# Editing a nanobody against a RelE/StbE family toxin

The target is a type II toxin-antitoxin system mRNA interferase toxin of the RelE/StbE family, from the Patescibacteria group.

Target sequence: MLNIITDTKFKKSFKKKDKFVQNKTIERIRIFRKDPFNILLNNHSLEGEYKGKRSFNITGDYRIIFYYINEDTVCFIDIGTHSELYE

Starting nanobody, numbered sequentially along the chain: QVQLQESGGGLVQAGGSLRLSCAASGFTVSKNNMGWYRQAPGKEREFVAAINSDGSTYYADSVKGRFTISRDNAKNTVYLQMNSLKPEDTAVYYCAAVQFSRGGDTEYWGQGTQVTVSS

All structures and binding effects here are computed predictions, and experiments might show something different.

## Design 1: Asn33 to Leu and Glu107 to Val

Q: Is changing the binder's Asn33 to Leu and Glu107 to Val an improvement over the starting design?

A: No, it is predicted to be a large step backward. Originally, Asn33 in CDR1 rests against target Ile39 and hydrogen-bonds to target Asn42, while Glu107 in CDR3 contacts target Leu40. Leucine's side chain cannot make that hydrogen bond, but the variant has no reliable pose and neither edit can be blamed alone. The starting design remains the running best.

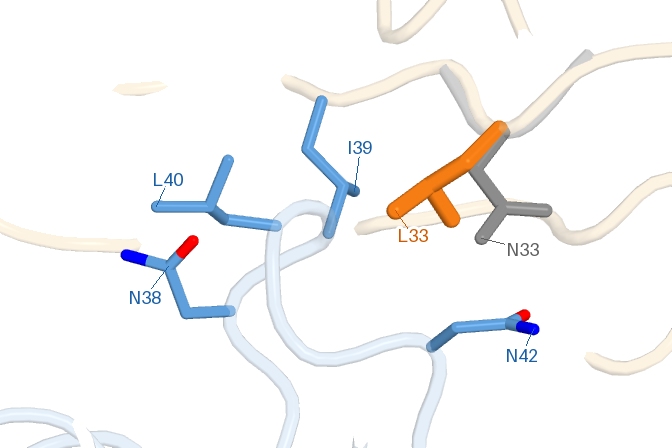
Asn33 to Leu is overlaid on the earlier pose near target Ile39 and Asn42, with the old side chain gray, the new one orange and target residues blue. These views use one predicted model apiece and draw its polar contacts as dashes; some don't hold up in repeat predictions, and the text doesn't count them.

## Design 2: Asn52 to Tyr

Q: How does Asn52 to Tyr compare with the running best in affinity?

A: It is predicted to outperform it by far. Asn52 in CDR2 only grazes target Asn43, whereas tyrosine lies against target Phe37 and hydrogen-bonds to its backbone. A large ring with a polar tip probably suits a site offering both an aromatic surface and exposed backbone. This becomes the running best.

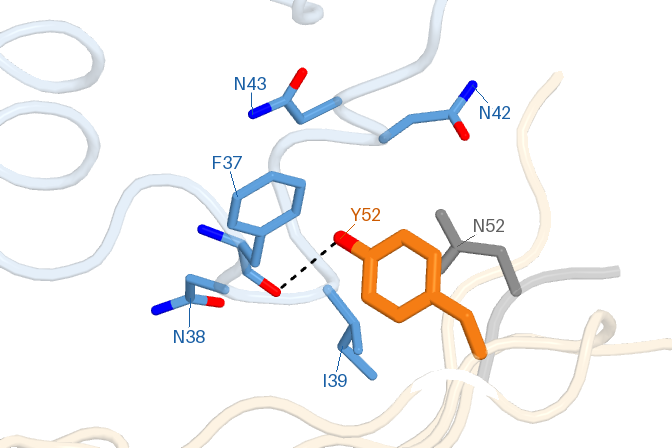
Asn52 to Tyr is shown beside target Phe37 and Asn43.

## Design 3: Tyr58 to Gly and Ala96 to Val

Q: Do Tyr58 to Gly and Ala96 to Val compromise binding?

A: Yes, predicted binding suffers severely. Tyr58 in CDR2 normally leans on target Phe37, and Ala96 in CDR3 just reaches target Ile39. The variant cannot be placed with confidence. Losing the ring, crowding by valine, or both could be responsible, and neither edit is kept.

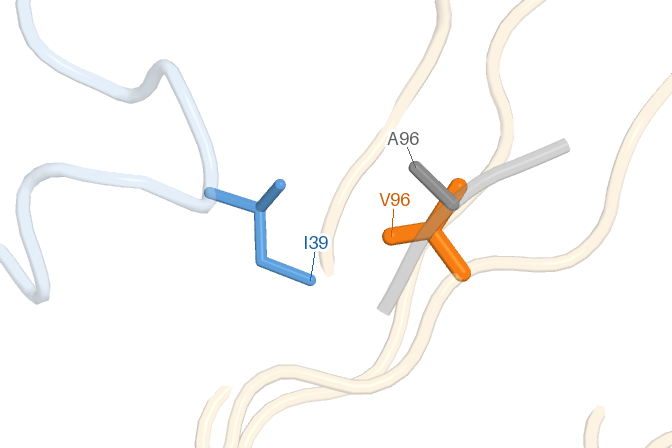
Ala96 to Val is shown beside target Ile39.

## Design 4: Tyr58 to Val

Q: Would Tyr58 to Val make binding worse or better?

A: Much worse, the model predicts, so Tyr58 stays. No dependable pose emerges. Valine is hydrophobic but probably too short to replace the ring against target Phe37, a reading that also fits the glycine design.

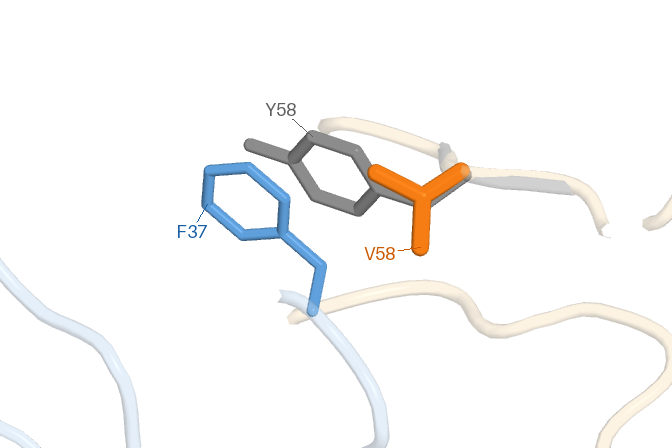
Tyr58 to Val is overlaid on the earlier pose beside target Phe37.

## Design 5: Arg102 to Asn

Q: Is Arg102 to Asn an improvement over the running best?

A: No, its predicted binding is on par. Arg102 in CDR3 touches and hydrogen-bonds to target His82. Asparagine contacts target Asp61 instead, and binder Tyr52 gains contact with target Asn43. The exchange seems roughly even, and the running best keeps Arg102.

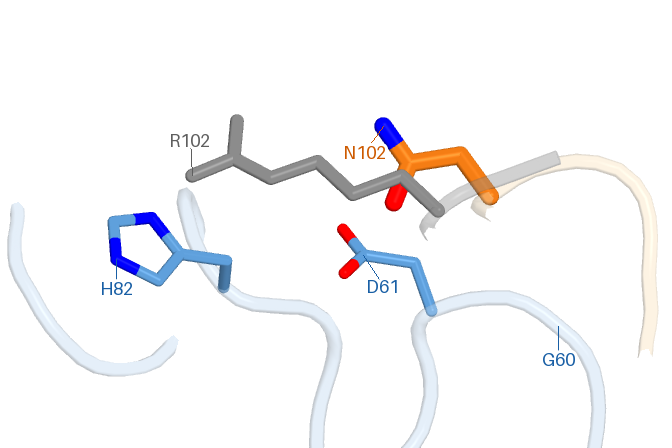
Arg102 to Asn is shown with target Gly60, Asp61 and His82.

## Design 6: Gly35 to Lys and Arg102 to Tyr

Q: How does a design with Gly35 to Lys and Arg102 to Tyr compare with the running best?

A: It falls far short in predicted affinity and is dropped. Binder Gly35 in CDR1 sits at the edge of contact with target Ile39, and Arg102 engages target His82. No trustworthy pose shows what replaces these contacts. Lysine may not fit where glycine sits, though the tyrosine could also contribute.

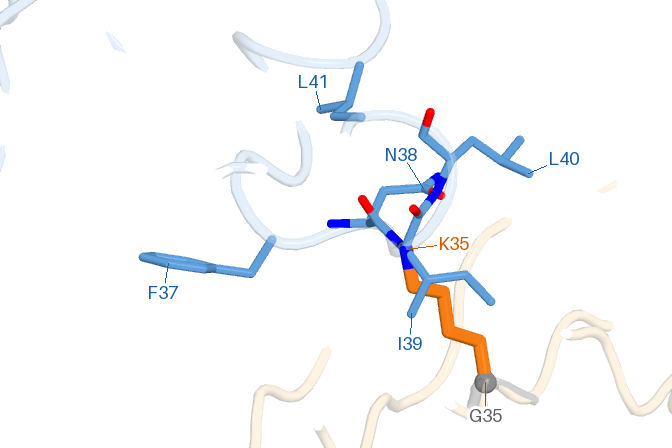
Gly35 to Lys is overlaid on the earlier pose near target Phe37 through Leu41.

## Design 7: Val98 to Glu

Q: Does Val98 to Glu compromise binding?

A: Yes, modelled binding is greatly weakened, so Val98 stays. This CDR3 valine nestles against target Ile39 and Leu40. Glutamate touches the same residues, but holding a charge against these greasy side chains probably costs it favorable contact with water.

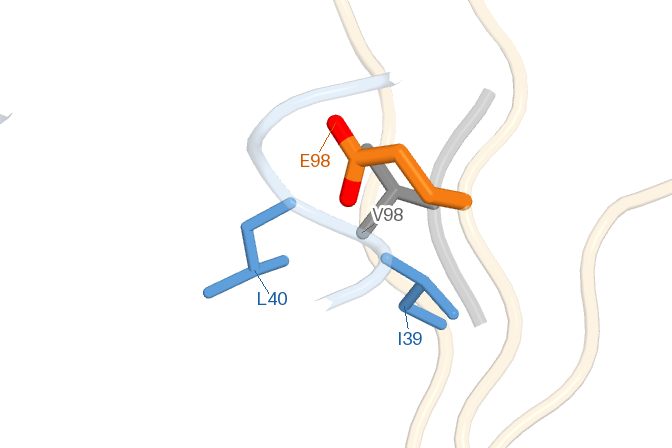
Val98 to Glu is shown with target Ile39 and Leu40.

## Design 8: Tyr52 to Gln

Q: Would Tyr52 to Gln make this binder worse or better?

A: Worse, according to the prediction. Glutamine hydrogen-bonds to the backbone of target Asn43 but gives up tyrosine's packing and backbone bond at target Phe37. A polar contact alone apparently cannot replace the ring, and Tyr52 is retained.

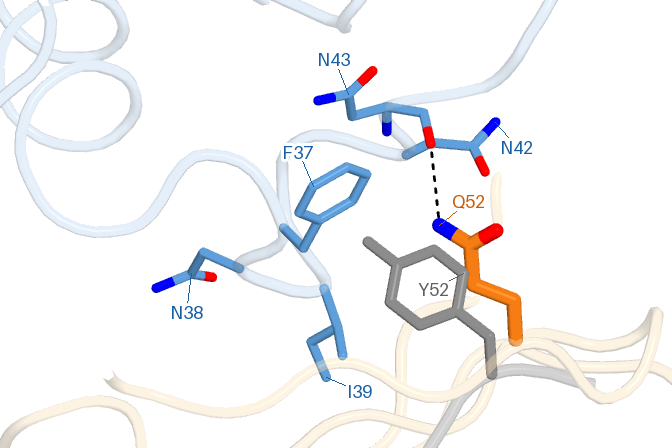
Tyr52 to Gln is shown near target Phe37 and Asn43.

## Design 9: Tyr52 to Asp and Phe100 to His

Q: Do Tyr52 to Asp and Phe100 to His improve on the running best?

A: No, they are a large computed step backward and are discarded. Tyr52 engages target Phe37, while Phe100 in CDR3 covers target Leu40 and Asn42. Both replacements are smaller and more polar, which may undermine packing, but the pose is uncertain and their effects cannot be separated.

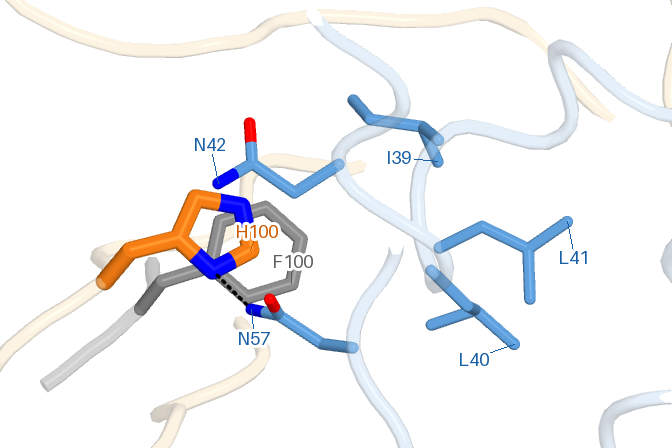
Phe100 to His is shown near target Leu40 and Asn42.

## Design 10: Met34 to Gln and Val98 to Leu

Q: How does the pairing of Met34 to Gln and Val98 to Leu compare with the running best?

A: Its expected affinity falls far short, and neither edit is kept. Binder position 34 in CDR1 skims target Ile39 before and after, and Leu98 meets target Ile39 and Leu40 as valine does. The contacts do not explain this loss.

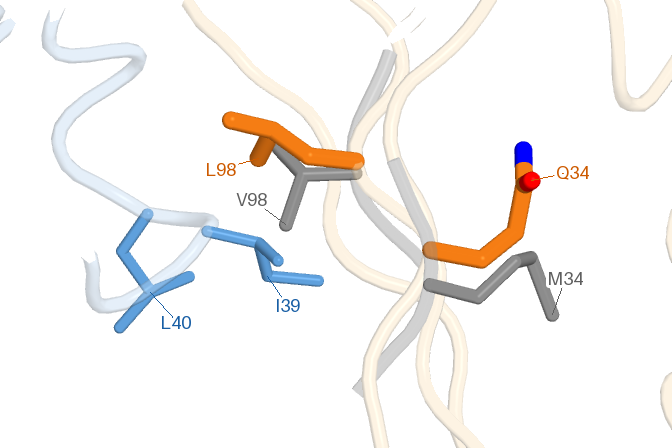
Met34 to Gln and Val98 to Leu are shown with target Ile39 and Leu40.

## Design 11: Ser56 to Gly and Asp105 to Glu

Q: Do Ser56 to Gly and Asp105 to Glu compromise binding?

A: They don't; they are predicted to strengthen it. Asp105 in CDR3 forms a salt bridge with target Arg28 in the starting design, but in the running best it only brushes target Arg28, Asn57 and Gly60. Glutamate makes that bridge, plausibly because it is one carbon longer, and binder Tyr52 gains contact with target Asn43.

Position 56 in CDR2 has no consistent target contact either way, but glycine could alter the loop, so the credit belongs to the pair. Both edits join Tyr52 in the new running best.

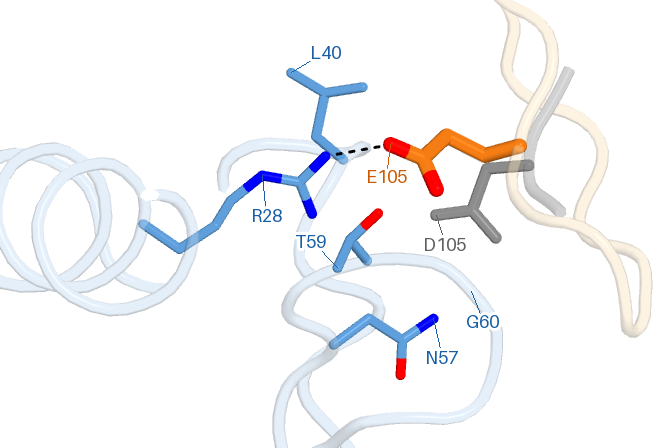
Asp105 to Glu is shown with target Arg28, Asn57 and Gly60.

## Design 12: Tyr52 to Met and Phe100 to Lys

Q: Would Tyr52 to Met and Phe100 to Lys make binding worse or better?

A: Far worse in the model, so both are dropped. Tyr52 now hydrogen-bonds to the backbone of target Phe37 and Asn38 and contacts target Phe37, Ile39, Asn42 and Asn43. Methionine keeps only the Phe37 packing, while Lys100 leaves target Leu40 and hardly reaches target Asn42.

Elsewhere, binder Asn33 loses its bond to target Asn42, and Glu105 trades its salt bridge for hydrogen bonds to target Asn42 and Asn57. Replacing both rings seems to unsettle the wider interface.

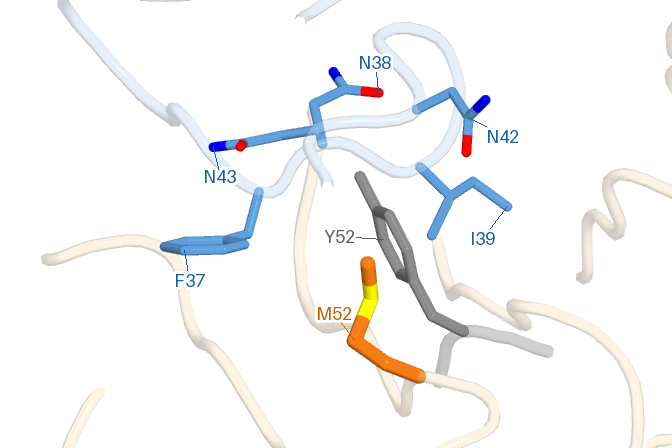
Tyr52 to Met is shown near target Phe37, Asn38 and Ile39.

## Design 13: Asn33 to Ile and Ala96 to Tyr

Q: Is combining Asn33 to Ile and Ala96 to Tyr an improvement?

A: No, it is a major predicted setback and is not kept. The model finds no convincing pose. Isoleucine cannot reproduce Asn33's hydrogen bond to target Asn42, and tyrosine may be too bulky for alanine's place near target Ile39. Either could matter.

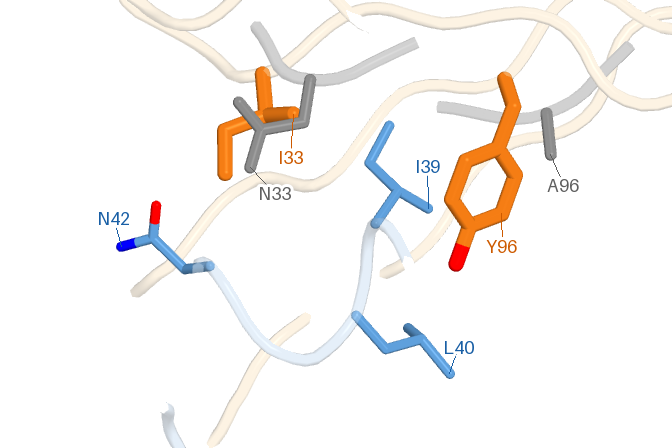
Asn33 to Ile and Ala96 to Tyr are shown with target Ile39, Leu40 and Asn42.

## Design 14: Phe100 to Leu

Q: How does Phe100 to Leu compare with the running best?

A: It falls short in predicted affinity, so Phe100 stays. Leucine keeps the contact with target Asn42 but loses target Leu40, and the binder's framework Phe47 parts from target Phe37. The ring's size and shape appear to matter beyond simple hydrophobicity.

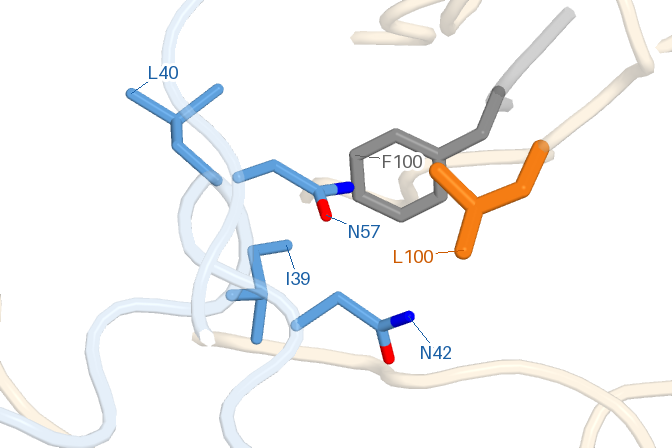
Phe100 to Leu is shown beside target Leu40 and Asn42.

## Design 15: Gly104 to His and Glu105 to Tyr

Q: Do Gly104 to His and Glu105 to Tyr compromise binding?

A: Yes, computed binding weakens, and the running best stands. In CDR3, His104 loses glycine's faint contact with target Gly60, and Tyr105 swaps the salt bridge to target Arg28 for a hydrogen bond to the backbone of target Leu40.

Binder Tyr37 and Trp109 gain contact with that leucine. However, binder Asn33 and Tyr52 lose hydrogen bonds to target Asn42 and Asn38 respectively, and binder Phe47 leaves target Phe37. The losses seem to outweigh the gains.

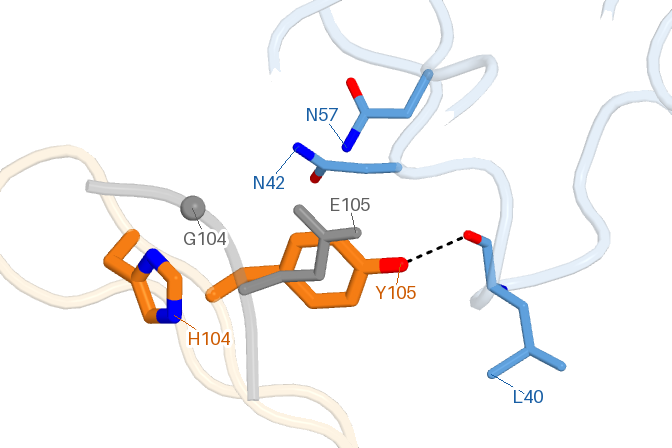
Gly104 to His and Glu105 to Tyr are shown near target Leu40, Asn42 and Asn57, with the old binder overlaid on the new pose.

## Design 16: Tyr52 to Arg

Q: Would Tyr52 to Arg make binding worse or better?

A: Much worse, by prediction, so Tyr52 remains. Arginine lies against target His44 and abandons tyrosine's network around target Phe37. A long, flexible, charged chain seems a poor substitute for the ring.

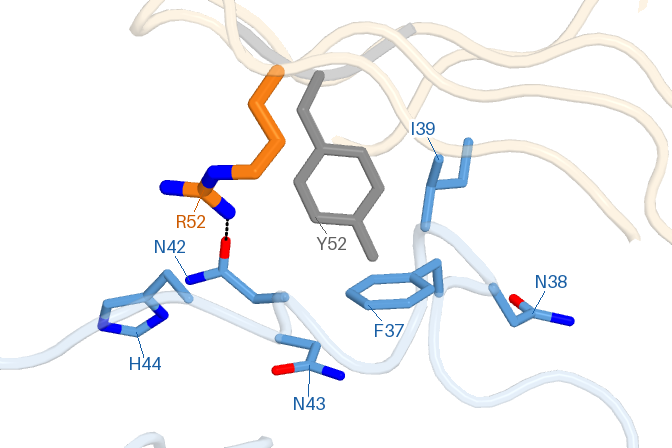
Tyr52 to Arg is shown near target Phe37, Asn43 and His44.

## Design 17: Gly35 to Ile and Glu107 to Phe

Q: Do Gly35 to Ile and Glu107 to Phe improve on the running best?

A: No, predicted binding drops sharply, and both are rejected. Binder Gly35 lightly touches target Ile39, and Glu107 rests on target Leu40. Added bulk at either site may obstruct the fit, but there is no reliable pose to confirm this.

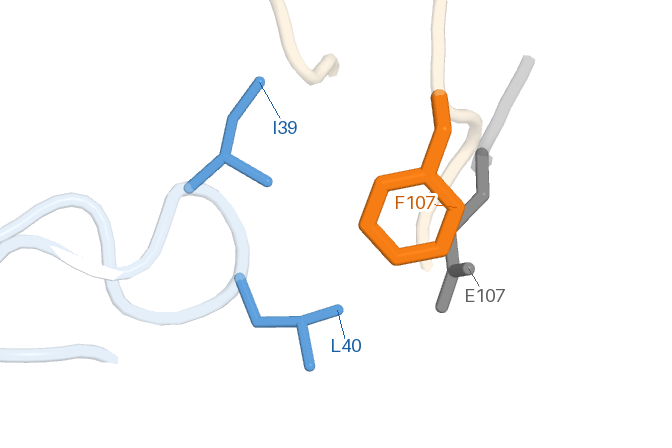
Glu107 to Phe is shown with target Ile39 and Leu40.

## The final design

The overall best is design 11, which carries Asn52 to Tyr, Ser56 to Gly and Asp105 to Glu. It is predicted to bind far better than the start, with a confidently modelled interface.

Final sequence: QVQLQESGGGLVQAGGSLRLSCAASGFTVSKNNMGWYRQAPGKEREFVAAIYSDGGTYYADSVKGRFTISRDNAKNTVYLQMNSLKPEDTAVYYCAAVQFSRGGETEYWGQGTQVTVSS

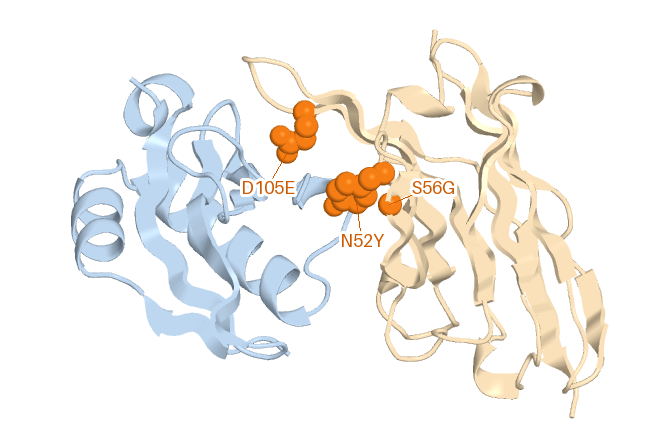
The final complex shows the target in pale blue and the binder in pale orange, with side chains that differ from the start as orange spheres.

## What this target wants from a binder

The predictions favor a binder that surrounds the target's Phe37 to Asn43 stretch. Binder Phe47, Tyr52 and Tyr58 gather their rings around target Phe37. Tyrosine is the best residue tried at position 52, where it adds backbone hydrogen bonds. Target Ile39 and Leu40 favor nonpolar partners, with valine preferred to glutamate at binder position 98 and phenylalanine to leucine at 100.

Polar contacts complete the modelled interface: binder Asn33 bonds to target Asn42, and the long acidic Glu105 pairs with target Arg28. The binder's framework Tyr37 bonds to target Asn38 and the Ile39 backbone, though neither it nor Phe47 is tested by an edit.

The predictions disfavor removing the rings at binder positions 52, 58 and 100, or placing an acid at 98, while position 102 tolerates asparagine. Enlarging binder Gly35 or Ala96, making Asn33 or Glu107 hydrophobic, and combining Gln34 with Leu98 also fare badly, although those warnings rest only on paired edits.